# A nanobody against an extradiol dioxygenase LigA domain protein

The surface covered by this nanobody (VHH) spanned strands bearing mostly nonpolar side chains, helices mixing aromatic, aliphatic and polar groups, and a loop presenting an arginine and a tryptophan. It belonged to the target, an extradiol ring-cleavage dioxygenase LigAB LigA subunit domain-containing protein.

Target sequence: MDEKKPILRLYFAKIKEEYYNLSEEEKQAFMGKDRKQMDELGMKLLMTIDCRWSSEEWDFIGIEEWPDIEALEKRAKFEKEELEAFRYVKSKTYLGTGTRGIGEYGKE

Starting nanobody: EVQLVESGGGLVQPGGSLRLSCAASGRLDDLSAVGWFRQAPGQEREFVALILPLLFFTDYSDSAKGRFTISRDNAKNTVYLQMNSLKPEDTGVYFCAAKGLSSIDYDYWGQGTQVTVSS

In silico complex, binder last:
Amino acid sequence: MDEKKPILRLYFAKIKEEYYNLSEEEKQAFMGKDRKQMDELGMKLLMTIDCRWSSEEWDFIGIEEWPDIEALEKRAKFEKEELEAFRYVKSKTYLGTGTRGIGEYGKE
Amino acid sequence: EVQLVESGGGLVQPGGSLRLSCAASGRLDDLSAVGWFRQAPGQEREFVALILPLLFFTDYSDSAKGRFTISRDNAKNTVYLQMNSLKPEDTGVYFCAAKGLSSIDYDYWGQGTQVTVSS
């Protein structure tokens, strides 16, 4: 049980106009509260992809590592109830487990 | 092309604080990341902290966690590094660096500002 694989989440985000209409202080508060809760739940941000230059649909893609489903359930509740993230961000998520890293593939 | 100018370095006693500033010639929202790096004489340049300006996501080296805070002021196109509880091993030249939206690496570098923590 101590060797459970973490859960990977691909988080696709499009920042809505409502976010851009916030003051700088409000933007900082929103993103700060967002980051604080993810840190408290043990999320590790493995990579952020800024795709604004290439994608019409999405601004950012996050590759995240989460310790378990319970953390993700708490995250989903917080996003809806405390952040009201739906007001500021359009998102799509996929959950899975990793099978092989780049350093493992093609190595002799 | 973005120009970066650091300021706020100086001489400080152990346990003291400094705030470094990095003024960008363009909009921070046009950058995918801004970071601070440092280099002591005879050492390789090392990562200190980064911020993704639009997202306010921050990350820190192990040596910076709990002592340093990176932040931004978008109206001034400026990124800050608040350094507290400074130690002699924090001595070095601190560089601001930035990635453009399509960049893999930090393409834009400032000239650096000297931080000296007397032992």
């Amino acid at each position: 049980m101590d060797e459970k694989k973490p859960i990977l989440r691909l988080y696709f985000a499009k920042i809505k106009e409502e976010y851009y209409n916030l003051s700088e202080e409000e933007k900082q508060a929103f993103m700060g509260k967002d980051r604080k809760q993810m840190d408290e739940l043990g999320m590790k941000l493995l990579m952020t992809i800024d795709c604004r230059w290439s994608s019409e649909e999405w601004d950012f893609i996050g590759i995240e590592e989460w310790p378990d489903i319970e953390a993700l359930e708490k995250r989903a509740k917080f996003e809806k109830e405390e952040l009201e993230a739906f007001r500021y961000v359009k998102s799509k998520t996929y959950l899975g487990t990793g099978t092989r890293g780049i350093g493992e593939y093609g190595k002799e | 092309e973005v120009q970066l100018v650091e300021s706020g370095g100086g001489l400080v006693q152990p346990g003291g604080s400094l705030r470094l500033s990095c003024a960008a010639s363009g909009r921070l929202d046009d950058l995918s990341a801004v970071g601070w790096f440092r280099q002591a004489p005879g050492q390789e340049r090392e990562f200190v902290a980064l911020i993704l300006p639009l997202l306010f996501f921050t990350d820190y080296s192990d040596s910076a966690k709990g002592r340093f805070t990176i932040s931004r002021d978008n109206a001034k196109n400026t990124v800050y590094l608040q350094m507290n509880s400074l130690k002699p091993e924090d001595t070095g030249v601190y560089f601001c660096a930035a990635k453009g939206l399509s960049s893999i690496d930090y393409d834009y570098w400032g000239q650096g500002t000297q931080v000296t923590v007397s032992s």

All structures and binding changes were predicted by computer, not measured at the bench. Numbering runs sequentially along each chain rather than following an antibody scheme. Every mutation was in the binder, made on the best design so far.

## The loops over the target's strands

The first design combined S32K in CDR1 with L54R in CDR2, where serine had rested against target D50 and leucine against target F60. The pair made predicted binding much weaker. The variant could not be placed reliably on the target. A charge beside F60 may have been costly, or lysine too long for the space by D50.

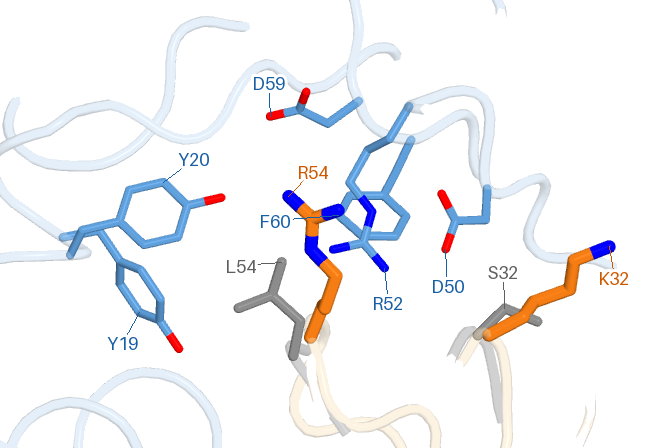
S32K and L54R overlaid on the earlier pose, with old side chains gray, new ones orange and target residues, including D50 and F60, blue. Only one of the repeated predictions is pictured each time, with dashes for its possible hydrogen bonds; only those that persist from model to model count as bonds in the text.

L55I and S102L changed a CDR2 leucine touching target F60 and a CDR3 serine touching target W53. With both in place, the nanobody was expected to bind more loosely. No dependable pose emerged to explain why, although both new side chains were nonpolar, like those aromatic partners.

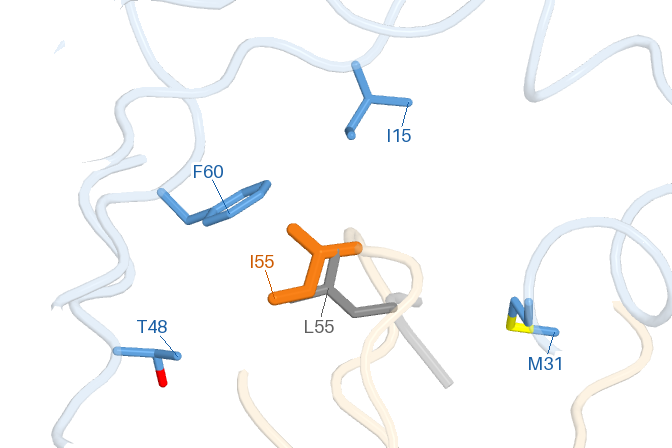
L55I with target I15, M31, T48 and F60.

S32Y and L54N replaced the residues lying against target D50 and F60. Computed binding was far lower, and the binder's position was uncertain. Asparagine, like arginine earlier, may have been too polar for F60, though the bulky tyrosine could also have been responsible.

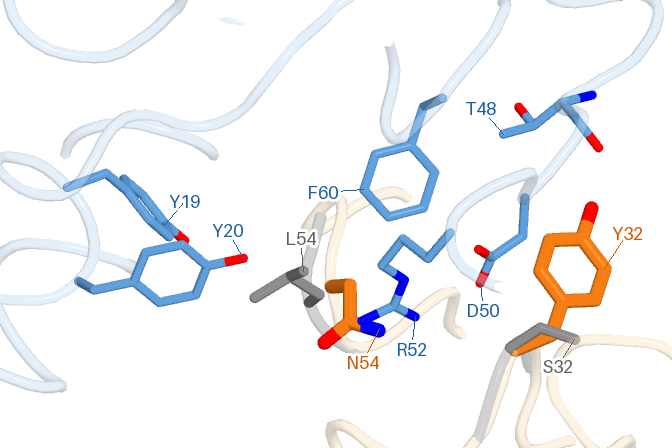
S32Y and L54N overlaid on the earlier pose, near target Y19, Y20, D50 and F60.

L31Y and S32D altered neighbours in CDR1, a leucine that grazed target R52 and the serine beside target D50. The variant was modelled as a much worse binder than the start. Its contacts could not be established, but repulsion between the new aspartate and D50 was plausible.

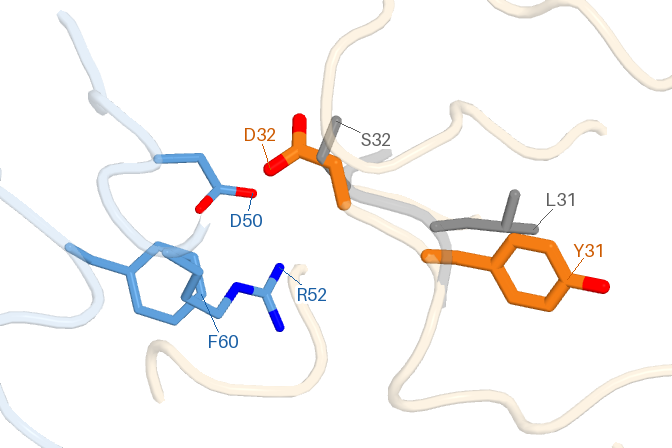
L31Y and S32D with target D50, R52 and F60.

L52R replaced a CDR2 leucine resting on target T48, and L101I a CDR3 leucine in faint contact with target D50, R52 and W53. Together they weakened predicted binding. No reliable arrangement was found; arginine may have fitted poorly against the strands, but its effect was not separated from the isoleucine's.

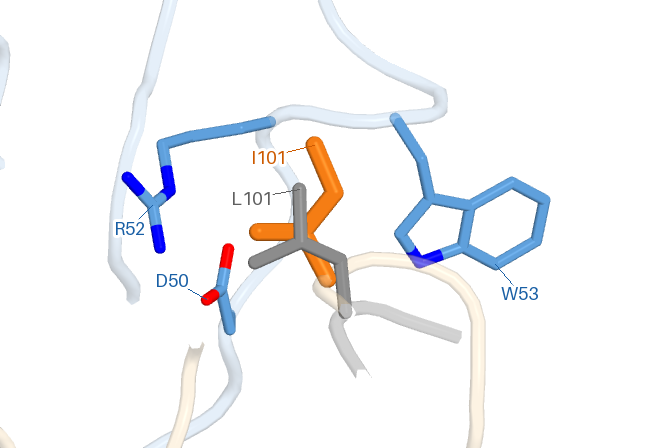
L101I with target D50, R52 and W53.

L31F changed the leucine skimming target R52, while F57P replaced a CDR2 ring lying on target L45. Modelled recognition was poorer, so the starting sequence remained the best design so far. The pose was unresolved, though proline, which restricts the backbone and lacks an amide hydrogen, might have distorted CDR2.

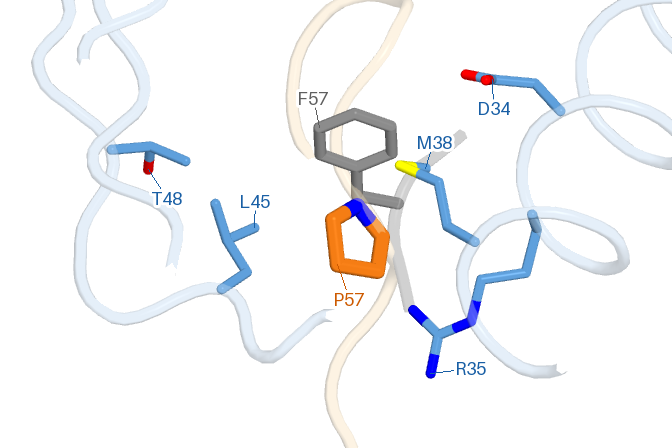
F57P with target R35, M38, L45 and T48.

## CDR3 and the target's tryptophan loop

L101M and S102P changed the leucine brushing target D50, R52 and W53 and the serine against W53. They made predicted binding stronger, and both were carried forward. M101 settled against all three target residues, while P102 kept the W53 contact. Methionine's flexibility could have helped, as could proline stiffening the loop and laying its ring against the tryptophan.

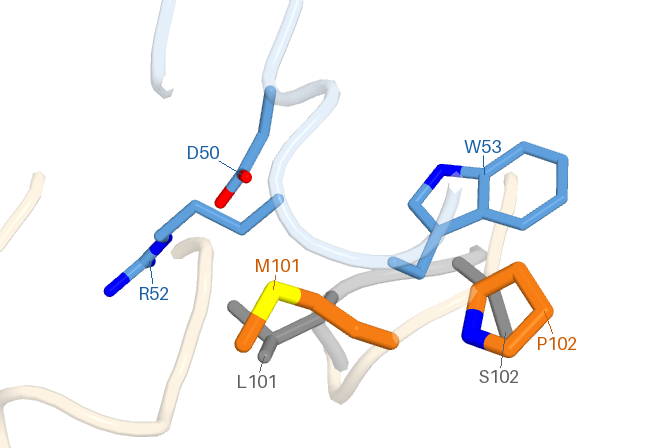
L101M and S102P with target D50, R52 and W53.

## CDR2 across the strands and helices

L52I reshaped the side chain sitting on target T48. With this mutation alone, the nanobody was predicted to bind more tightly, and it was kept. I52 still met T48 and also reached target F60, suggesting that branching closer to the backbone fitted this patch better.

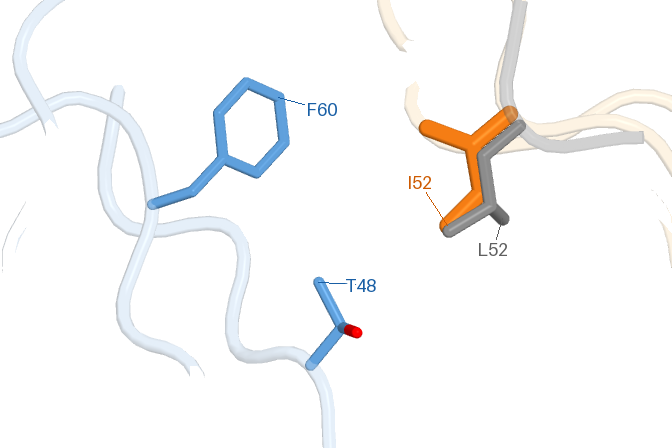
L52I with target T48 and F60.

L54V shortened a leucine that lay against target Y20 and F60 and hydrogen-bonded through its backbone to target Y19; P102S removed the proline on target W53. Computed binding was lower, and neither was retained. V54 preserved those contacts and added target I15, whereas S102 hardly reached W53. Elsewhere, hydrogen bonds were rearranged and binder F57 lost contact with target R35. The looser fit at W53 was a possible cause, though it was not isolated.

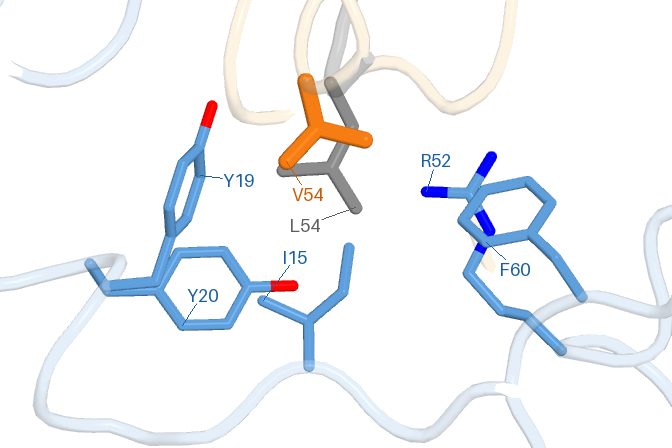
L54V with target I15, Y19, Y20 and F60.

F56L replaced a ring lying across target K27, Q28 and M31, and M101L restored leucine where methionine met target D50, R52 and W53. In the prediction this looked like a better binder, and it became the best design so far. Both leucines kept their predecessors' partners, while binder L54 lost its bond to target Y19 and binder F57 its contact with target R35. The contacts therefore did not explain the gain. L101 now sat more snugly than at the start, perhaps helped by the adjacent proline.

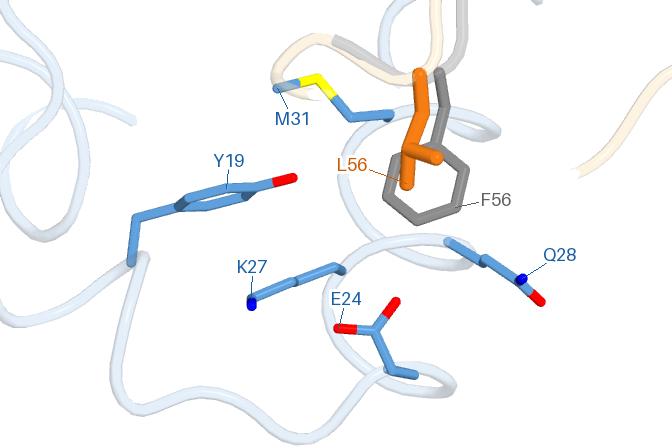
F56L with target K27, Q28 and M31.

L56G removed the side chain covering target K27, Q28 and M31. This greatly weakened predicted binding. Glycine retained only a marginal contact with M31, implying that this helical surface needed the nonpolar bulk that leucine or phenylalanine supplied.

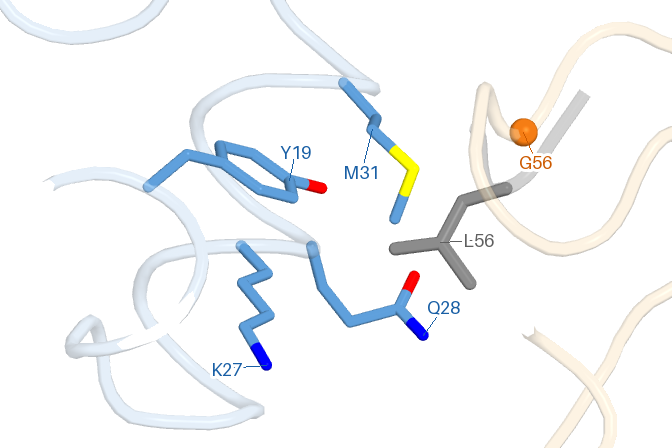
L56G with target Y19, K27, Q28 and M31.

F57I exchanged the ring on target L45 for a branched aliphatic group. Modelled recognition was about equal to that of the best design so far, and F57 stayed. Isoleucine still met L45, although binder L56 lost touch with target K27. An aromatic ring appeared unnecessary here.

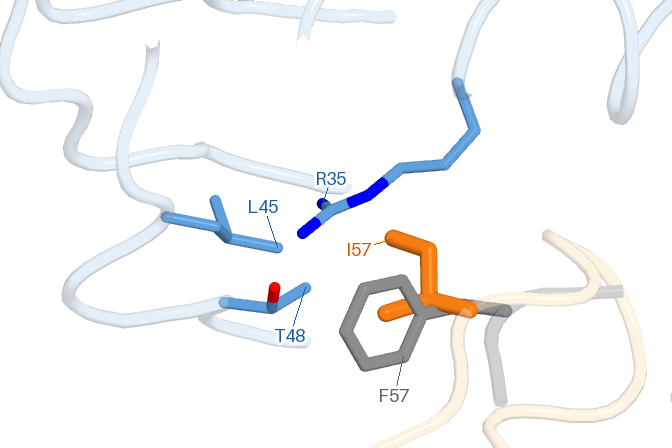
F57I with target R35, L45 and T48.

I52N and L55F changed two residues contacting target F60, the first of which also met target T48. They made predicted binding far weaker. No trustworthy pose was obtained. Asparagine may have been too polar for the patch, or phenylalanine too large.

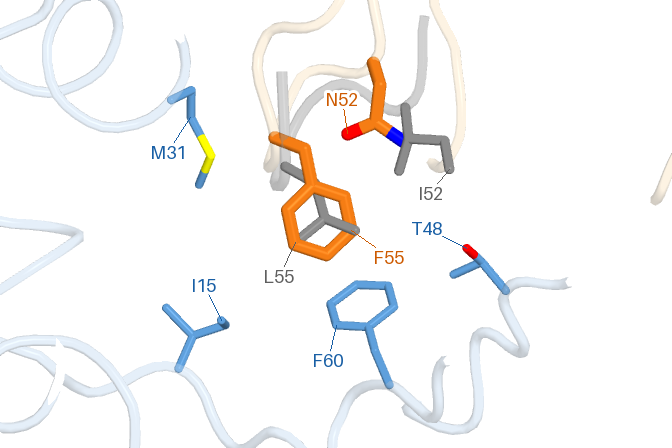
I52N and L55F with target I15, M31, T48 and F60.

## CDR1 and CDR3 around target D50

L101E put an acid in place of the leucine nestled against target D50, R52 and W53. The resulting nanobody was expected to bind much more loosely. It could not be positioned with any certainty. Lost nonpolar contact and repulsion from D50 probably outweighed any attraction to R52.

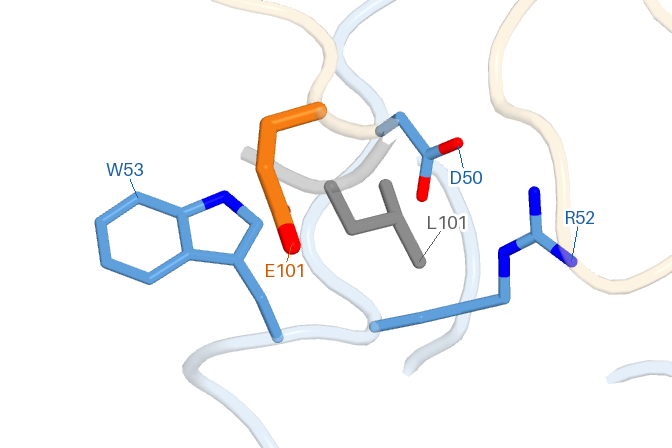
L101E overlaid on the earlier pose, with target D50, R52 and W53.

S32H replaced a serine that by now hydrogen-bonded to target D50, and P102Q replaced the proline on target W53. Computed binding was far lower. Yet H32 bonded to and pressed against D50, Q102 still met W53, and binder L54 regained its backbone bond to target Y19. Binder L101 lost its D50 contact, perhaps through crowding by histidine or a slacker CDR3, but the contacts hardly accounted for so large a drop.

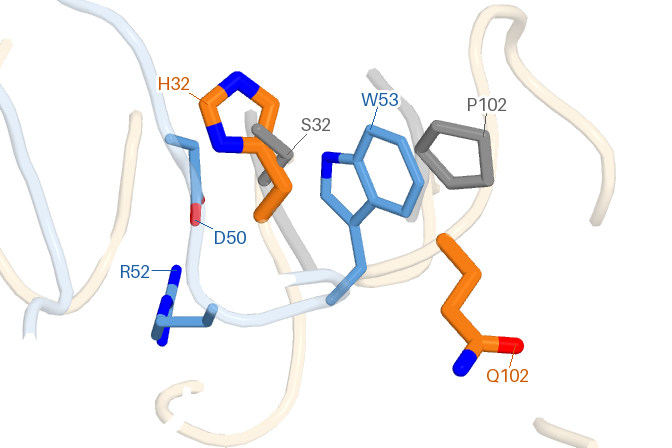
S32H and P102Q with target D50, R52 and W53.

D29E lengthened a CDR1 residue whose backbone hydrogen-bonded to target R52, and S103Y enlarged a CDR3 serine that just reached target D50. The variant was modelled as a much worse binder than the best design so far. With no credible pose the cause remained open, although tyrosine may have lacked room.

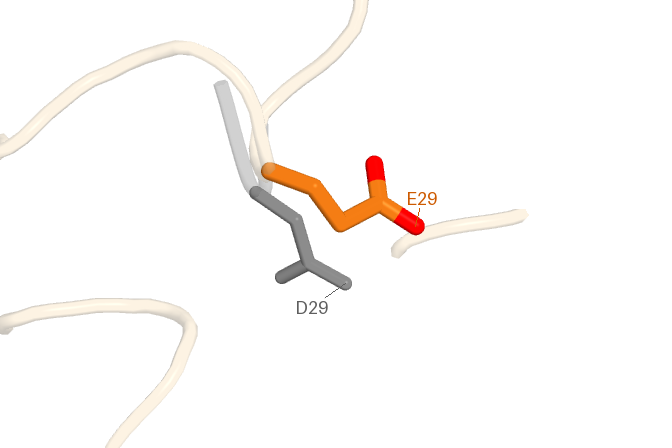
D29E overlaid on the earlier pose, with no target residue near enough to draw.

## The whole interface

The best design overall carried L52I, F56L and S102P. It was predicted to bind far better than the start, with an interface modelled with confidence.

Final nanobody: EVQLVESGGGLVQPGGSLRLSCAASGRLDDLSAVGWFRQAPGQEREFVALIIPLLLFTDYSDSAKGRFTISRDNAKNTVYLQMNSLKPEDTGVYFCAAKGLPSIDYDYWGQGTQVTVSS

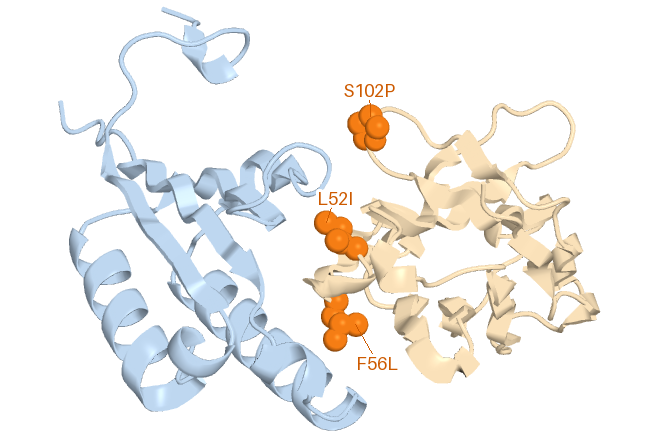
The final complex, with the target pale blue, the binder pale orange and the side chains changed by L52I, F56L and S102P as orange spheres.

The predictions favored a nonpolar CDR2 spread over the target's strands and helices. Binder I52, L54 and L55 gathered around target F60, with isoleucine preferred to leucine at 52. Position 56 needed a side chain such as leucine across target K27, Q28 and M31, while either phenylalanine or isoleucine served at 57 against target L45. In CDR3, the favored pairing was L101 over target D50, R52 and W53, with P102 against W53.

Polar contacts completed the interface: the small binder S32 hydrogen-bonded to target D50, binder D29 and T58 made backbone hydrogen bonds to target R52 and R35 respectively, and framework R72 formed a salt bridge with target E24.

The predictions argued most directly against glycine at binder position 56 and glutamate at 101. With less certainty, because these mutations came in pairs, they also disfavored polar or charged residues at 52 and 54, large or acidic residues at 32, proline at 57, and giving up the proline at 102.